# Nanobody design against the sulfurtransferase TusA

TusA, here from Pseudomonadota, is a small bacterial sulfur-carrier protein.

Target sequence: MHVDQEVDTRGLNCPLPILKAKKALAAMQSGQLLKVVATDTGSIRDFQAFAKQTGNELVEQQTVGDEFIHILRRR

Starting nanobody (VHH): EVQLVESGGGLVQPGGSLTLSCAASGFTVSDVAIAWYRQAPGKKRELVAFIDDEGDRFYMDSVKGRFTISRDNAKNSVYLQMNSLRAEDTAVYYCAAEDKEEDSLSWGQGTLVTVSS

In silico complex, binder last:
């Protein structure tokens, strides 16, 4: 999947992955895709809630080993 | 030099209300994100709500509609208004501040909230 921006939040605990994602999305155009890489297990629920509350679409969530990948579409 | 001091915890009956305060020193609360966490006995510490440096507020689904985070820049403080409290809200509540230079959090000492009849 092609993404327009990527943010690495490995080693960071909530809400830091959300904050970095929010900043990245604010600088993106509607419809662009952001990939967030995290290691905080709480990030799965955090990004679900974040997408719901902000209107950004959570397109995909993956677990690859110890890493969690969250793909968001800028509203 | 950075300090966060929580207060306002206590014993309250189900359906009751409490206001938690987080008094900050060594930094300006409007410059960074401030979060409330809680840790119930035997459970992992979990995010409750945060307010970012732009004033946008975020709530976990378990508390949305019942809890309100706010910021008072004149008092350099952040508050968590907790309404319609339930037994499952019993926890030690922590205030945490974003440290943008270190990409980390600075933590307070915690305040105990017990919801019991």
């Amino acid at each position: 999947m092609h993404v327009d921006q990527e943010v690495d939040t490995r080693g960071l605990n909530c809400p830091l992955p959300i904050l970095k994602a929010k900043k990245a999305l604010a600088a993106m155009q509607s419809g662009q895709l952001l990939k967030v890489v995290a290691t905080d297990t709480g990030s799965i629920r955090d990004f679900q809630a974040f997408a719901k509350q902000t209107g950004n679409e959570l397109v995909e969530q993956q677990t690859v080993g110890d890493e969690f990948i969250h793909i968001l579409r800028r509203r | 030099e950075v300090q966060l001091v929580e207060s306002g915890g206590g014993l309250v009956q189900p359906g009751g209300s409490l206001t938690l305060s987080c008094a900050a020193s060594g930094f300006t609360v409007s410059d960074v994100a401030i979060a409330w966490y809680r840790q119930a006995p035997g459970k992992k510490r979990e995010l409750v709500a945060f307010i970012d440096d732009e004033g946008d507020r975020f709530y976990m689904d378990s508390v949305k509609g019942r809890f309100t985070i706010s910021r008072d820049n004149a008092k350099n403080s952040v508050y968590l208004q907790m309404n319609s409290l339930r037994a499952e809200d019993t926890a030690v509540y922590y205030c945490a501040a974003e440290d943008k230079e270190e990409d980390s959090l600075s933590w307070g000492q915690g305040t105990l909230v017990t919801v019991s009849s």

The site on TusA comprises a loop from L12 to P15, the following helix with hydrophobic L16, I18 and L19 and basic K20 and K22, and a second helical stretch from T41 to Q53. Numbering is sequential along each chain and follows no antibody scheme. All structures and binding effects described here are inferred by computation, not observed in experiments. Each step makes a mutation in the parent, meaning the best design so far.

## CDR3 and CDR2 at the rim

The first step, S104V in CDR3, leaves predicted affinity about the same. Serine and valine both only graze target L16, so the added hydrophobic surface probably has little to bury against. Binder D103 gains a contact with target L12, but the starting design remains the parent.

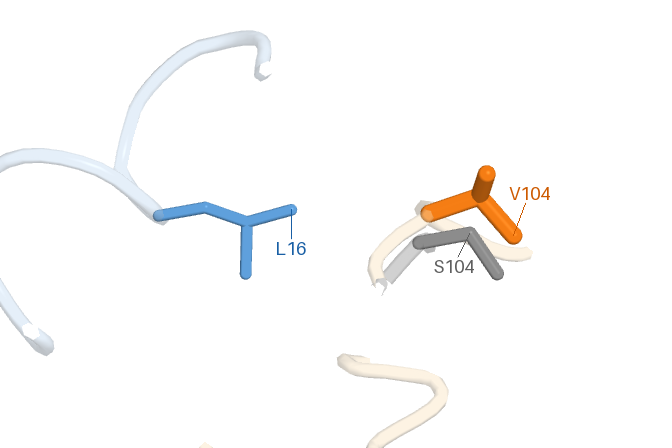
S104V beside target L16, with the old side chain in gray, the new one in orange and the target in blue. These views use one predicted model apiece and draw its polar contacts as dashes; the text goes by what most predictions agree on, which may be fewer bonds.

Y59F in CDR2 is computed to be neutral and is not kept. The binder residue hydrogen-bonds to target Q53 through its backbone, so the bond survives removal of the tyrosine hydroxyl.

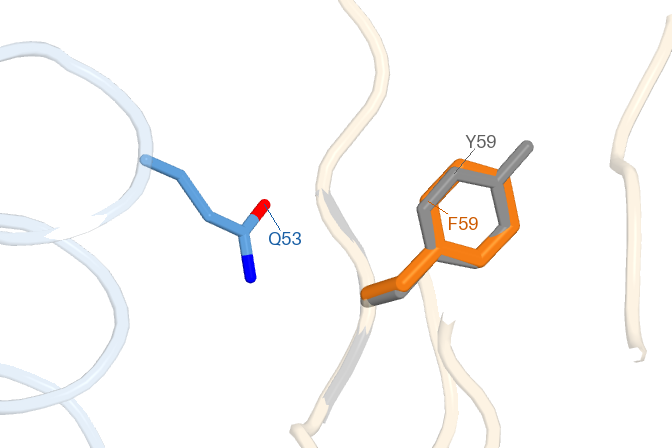
Y59F with target Q53.

## Around target P15, L16 and L19

A33Y in CDR1 is predicted to impair binding. Alanine rests against target L19, while tyrosine reaches P15 and L16 as well. More contact is not necessarily a better fit: the ring may crowd a space suited to a methyl group. Alanine stays.

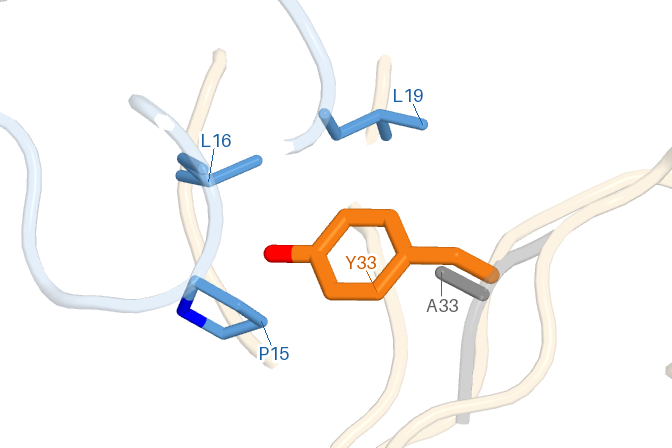
A33Y with target P15, L16 and L19.

With S104T, predicted binding is essentially unchanged. Threonine keeps the hydroxyl and adds a methyl, yet it too only brushes target L16. Binder M60 picks up a contact with target A49, to no evident benefit, and the mutation is dropped.

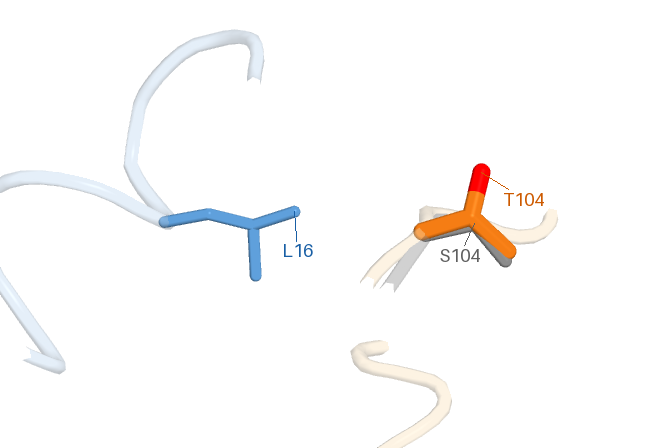
S104T next to target L16.

Next is F50N in the binder's CDR2, and predicted affinity decreases. Phenylalanine lies across target P15, I18 and L19, whereas the smaller, polar asparagine reaches only P15. Binder D53 gains a salt bridge to target K23 and binder F58 meets target I18, but these apparently cannot replace the lost nonpolar cover. The parent stands.

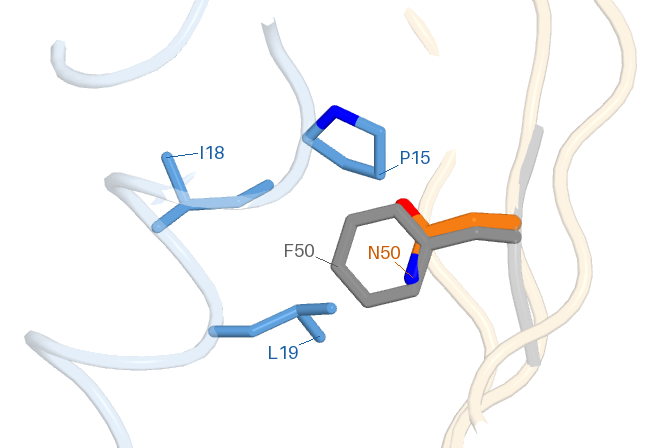
F50N with target P15, I18 and L19.

F50Y is computed to be unfavorable and is also discarded. Tyrosine touches target P15, I18 and L19 just as phenylalanine does, so the contacts do not explain the result. One possibility is that the hydroxyl is costly to bury in these hydrophobic surroundings.

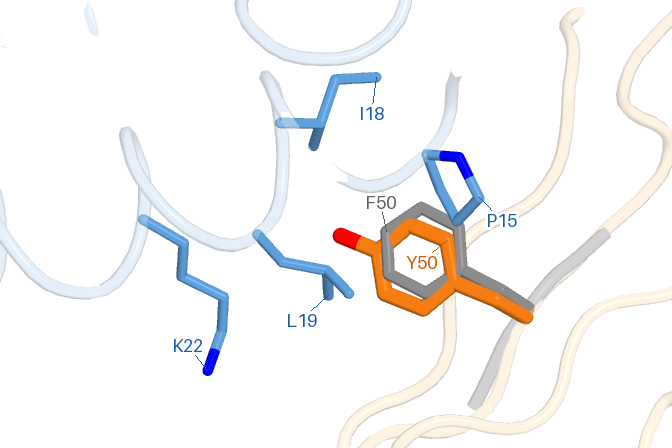
F50Y among target P15, I18, L19 and K22.

## Target K20, K22 and the neighboring rim

E54D in CDR2 has no appreciable effect on predicted binding. The shorter aspartate preserves the salt bridge to target K22, suggesting that either acid can reach this flexible lysine. The parent keeps its glutamate.

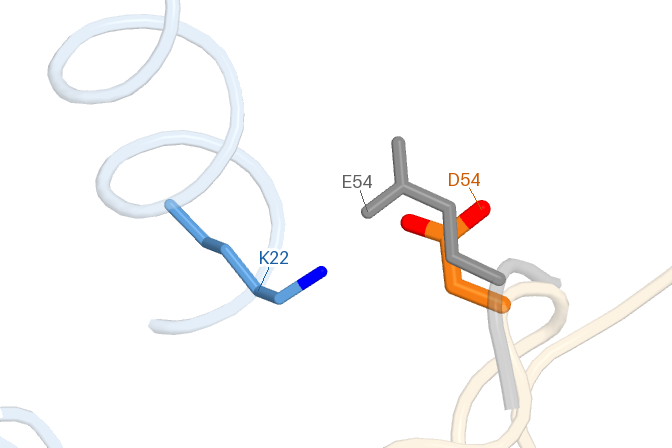
E54D with target K22.

The S104R variant is expected to bind about as well as the parent and is not retained. Arginine, like serine, makes only glancing contact with target L16. Since valine, threonine and arginine are all tolerated, this side chain probably contributes little to the interface.

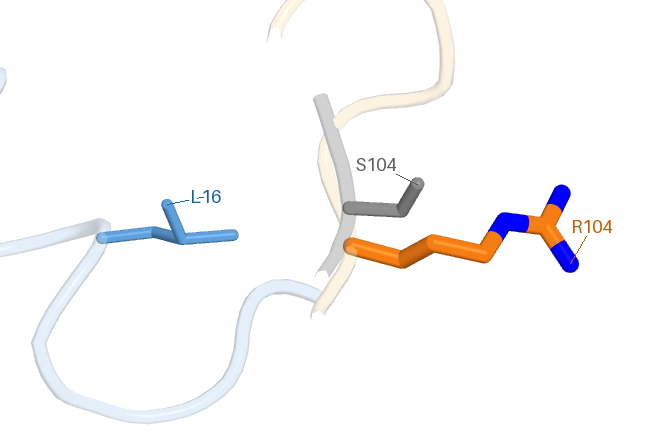
S104R beside target L16.

D103E in CDR3 is computed to be neutral in this parent. Both acids form a salt bridge with target K20, and the extra methylene brings no new contact, so the mutation is not adopted at this step.

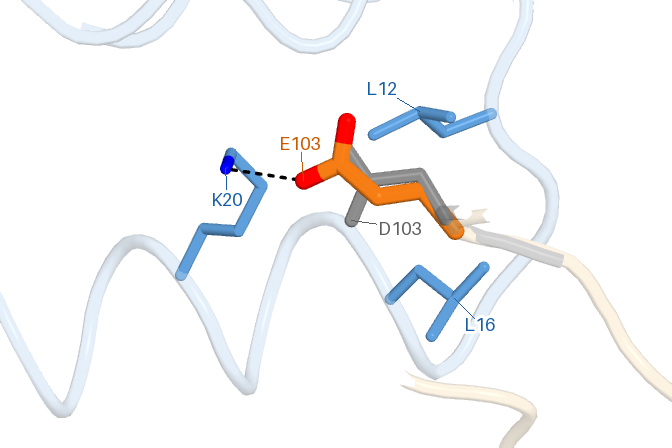
D103E with target L12, L16 and K20.

## CDR2 against the target's second helix

F58W is predicted to improve binding greatly. Phenylalanine lies against target A49, F50 and Q53. Tryptophan keeps target A49 and F50, trades Q53 for D46, and hydrogen-bonds to the D46 backbone. Elsewhere, the backbone of binder L47 gains a hydrogen bond to target R45, while binder Y37 loses contact with target P15.

An indole offers a broader aromatic face than a phenyl ring, along with an NH donor, and that combination plausibly seats the nanobody better on this helix. The F58W design becomes the parent.

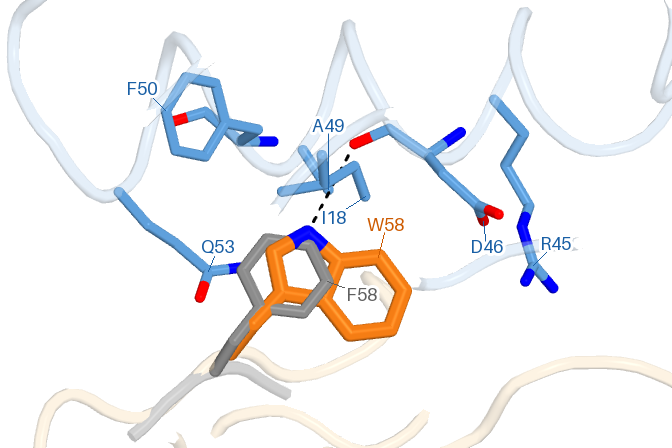
F58W with target I18, R45, D46, A49, F50 and Q53.

## The hydrophobic patch at target P15, I18 and L19

With the binder mutation F50R, predicted affinity decreases sharply. The complex cannot be modelled reliably, leaving no new contacts to interpret. A likely cause is that a long, charged side chain replaces the ring covering target P15, I18 and L19. The mutation is rejected.

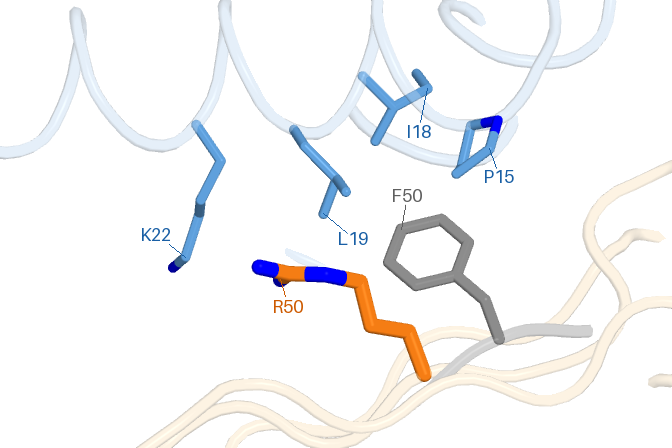
F50R with target P15, I18, L19 and K22.

A33K is computed to be strongly unfavorable and is set aside. Alanine touches target L19, but the lysine variant has no dependable placement on the target. Taken with the tyrosine result, this suggests that the position has little room, and a charge beside leucine may add to the cost.

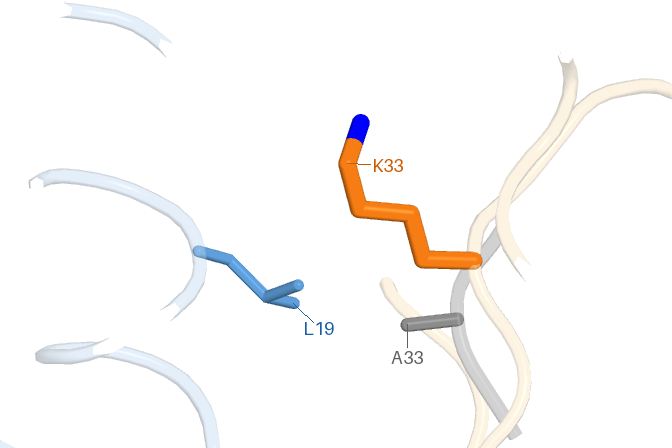
A33K near target L19.

The F50I variant is expected to be a much weaker binder. Isoleucine keeps target P15 but gives up I18 and L19. Binder A35 and L47 both lose target P15, and L47 also loses its backbone hydrogen bond to target R45 while gaining contact with C14. Hydrophobicity alone seems insufficient, since a branched side chain does not span the patch as the flat ring does. Phenylalanine stays.

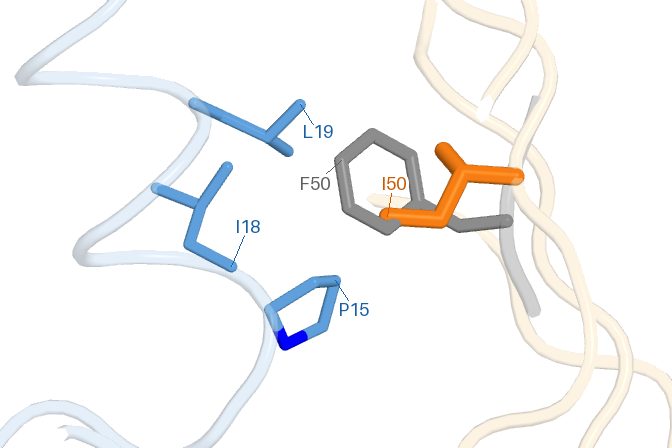
F50I with target P15, I18 and L19.

## CDR2 near target Q53 and K22

Y59I is predicted to impair binding severely, although its backbone hydrogen bond to target Q53 persists. Neighboring binder W58 loses both its hydrogen bond and its packing with target D46 and touches Q53 instead. Binder L47 loses its bond to target R45 and meets C14, and binder Y37 regains target P15.

Phenylalanine is tolerated here in the starting design, so an aromatic residue may support the local CDR2 conformation in a way that β-branched isoleucine cannot, though the two steps have different parents. Tyrosine is retained.

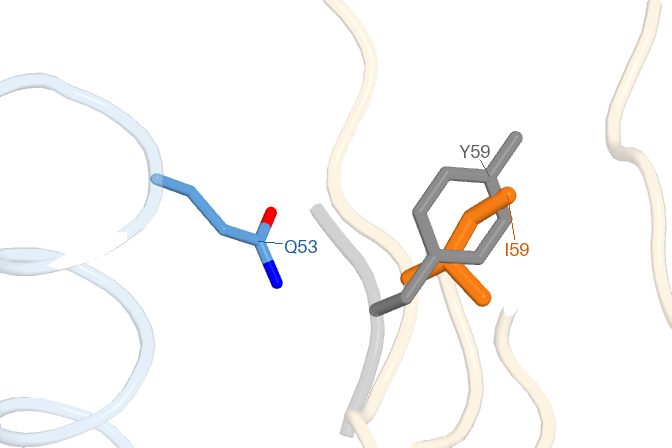
Y59I beside target Q53.

For D52W, the computed effect is highly unfavorable. Aspartate forms a salt bridge with target K22, which tryptophan exchanges for packing against target I18, L19, K22 and F50. Binder Y37, W58 and E98 also gain contacts, with target P15, Q53 and L19 respectively. However, the hydrogen bonds from binder W58 to target D46 and from binder L47 to target R45 disappear, as does the packing of binder D56 against target K22. The bulky ring appears to sacrifice a charge pair and disturb the surrounding fit, and the parent is unchanged.

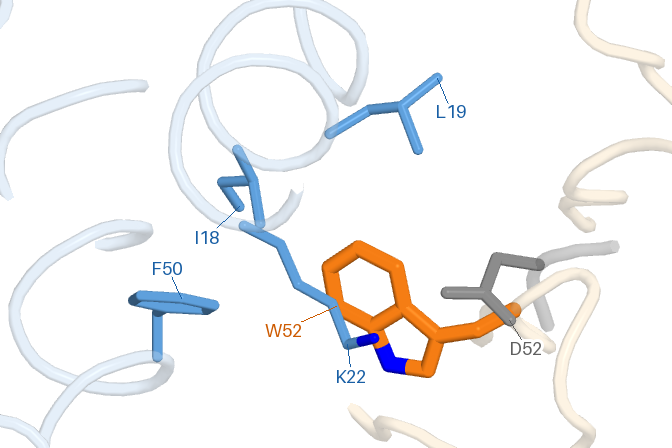
D52W among target I18, L19, K22 and F50.

## CDR3 at target K20

When D103E is made in the parent carrying F58W, predicted affinity increases. The salt bridge to target K20 is present before and after, and the only other change is that binder E98 loses contact with target L16, so the contacts offer no clear explanation. Because the same mutation is neutral in the starting design, the longer side chain may suit a slightly different seating of the nanobody with W58. D103E is carried forward.

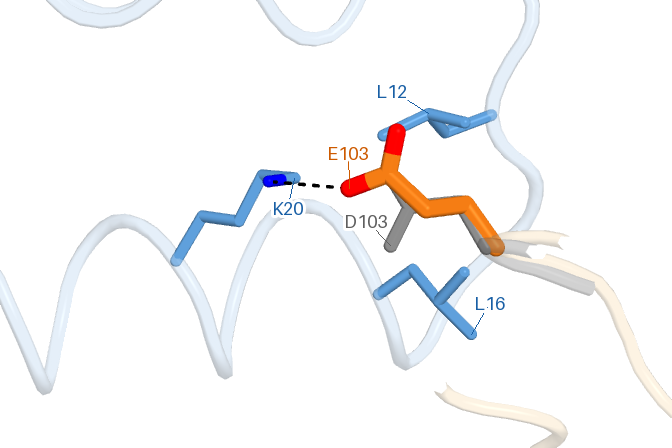
D103E in the F58W parent, with target L12, L16 and K20.

## The whole interface

The best design overall is F58W+D103E, which is expected to be a much stronger binder than the starting nanobody.

Final sequence: EVQLVESGGGLVQPGGSLTLSCAASGFTVSDVAIAWYRQAPGKKRELVAFIDDEGDRWYMDSVKGRFTISRDNAKNSVYLQMNSLRAEDTAVYYCAAEDKEEESLSWGQGTLVTVSS

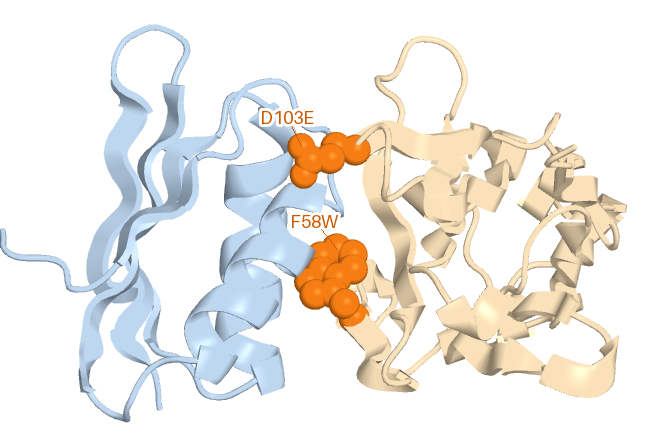
The final complex, with TusA in pale blue, the nanobody in pale orange and the F58W+D103E side chains as orange spheres.

The predictions favor a closely fitted nonpolar center. Binder position 50 does best with phenylalanine across target P15, I18 and L19, and position 33 with a small alanine against target L19. Binder A35, L47 and L105 complete the cover of target P15. The largest predicted gain comes from tryptophan at binder position 58, which combines packing against target A49 and F50 with a hydrogen bond to the D46 backbone. An aromatic residue appears preferable beside it at position 59.

Around this center, the favored design meets target lysines with acids: binder D52, E54 and D56 pair with target K22, and binder E103 with target K20. Either acid serves at position 54, glutamate is preferred at 103 once W58 is present, and position 104 seems indifferent to the substitutions tried.

The predictions argue against large side chains at binder positions 33 and 52, polar, charged or branched replacements at 50, and isoleucine at 59. They also disfavor added packing that comes at the expense of the hydrogen bonds to target R45 and D46.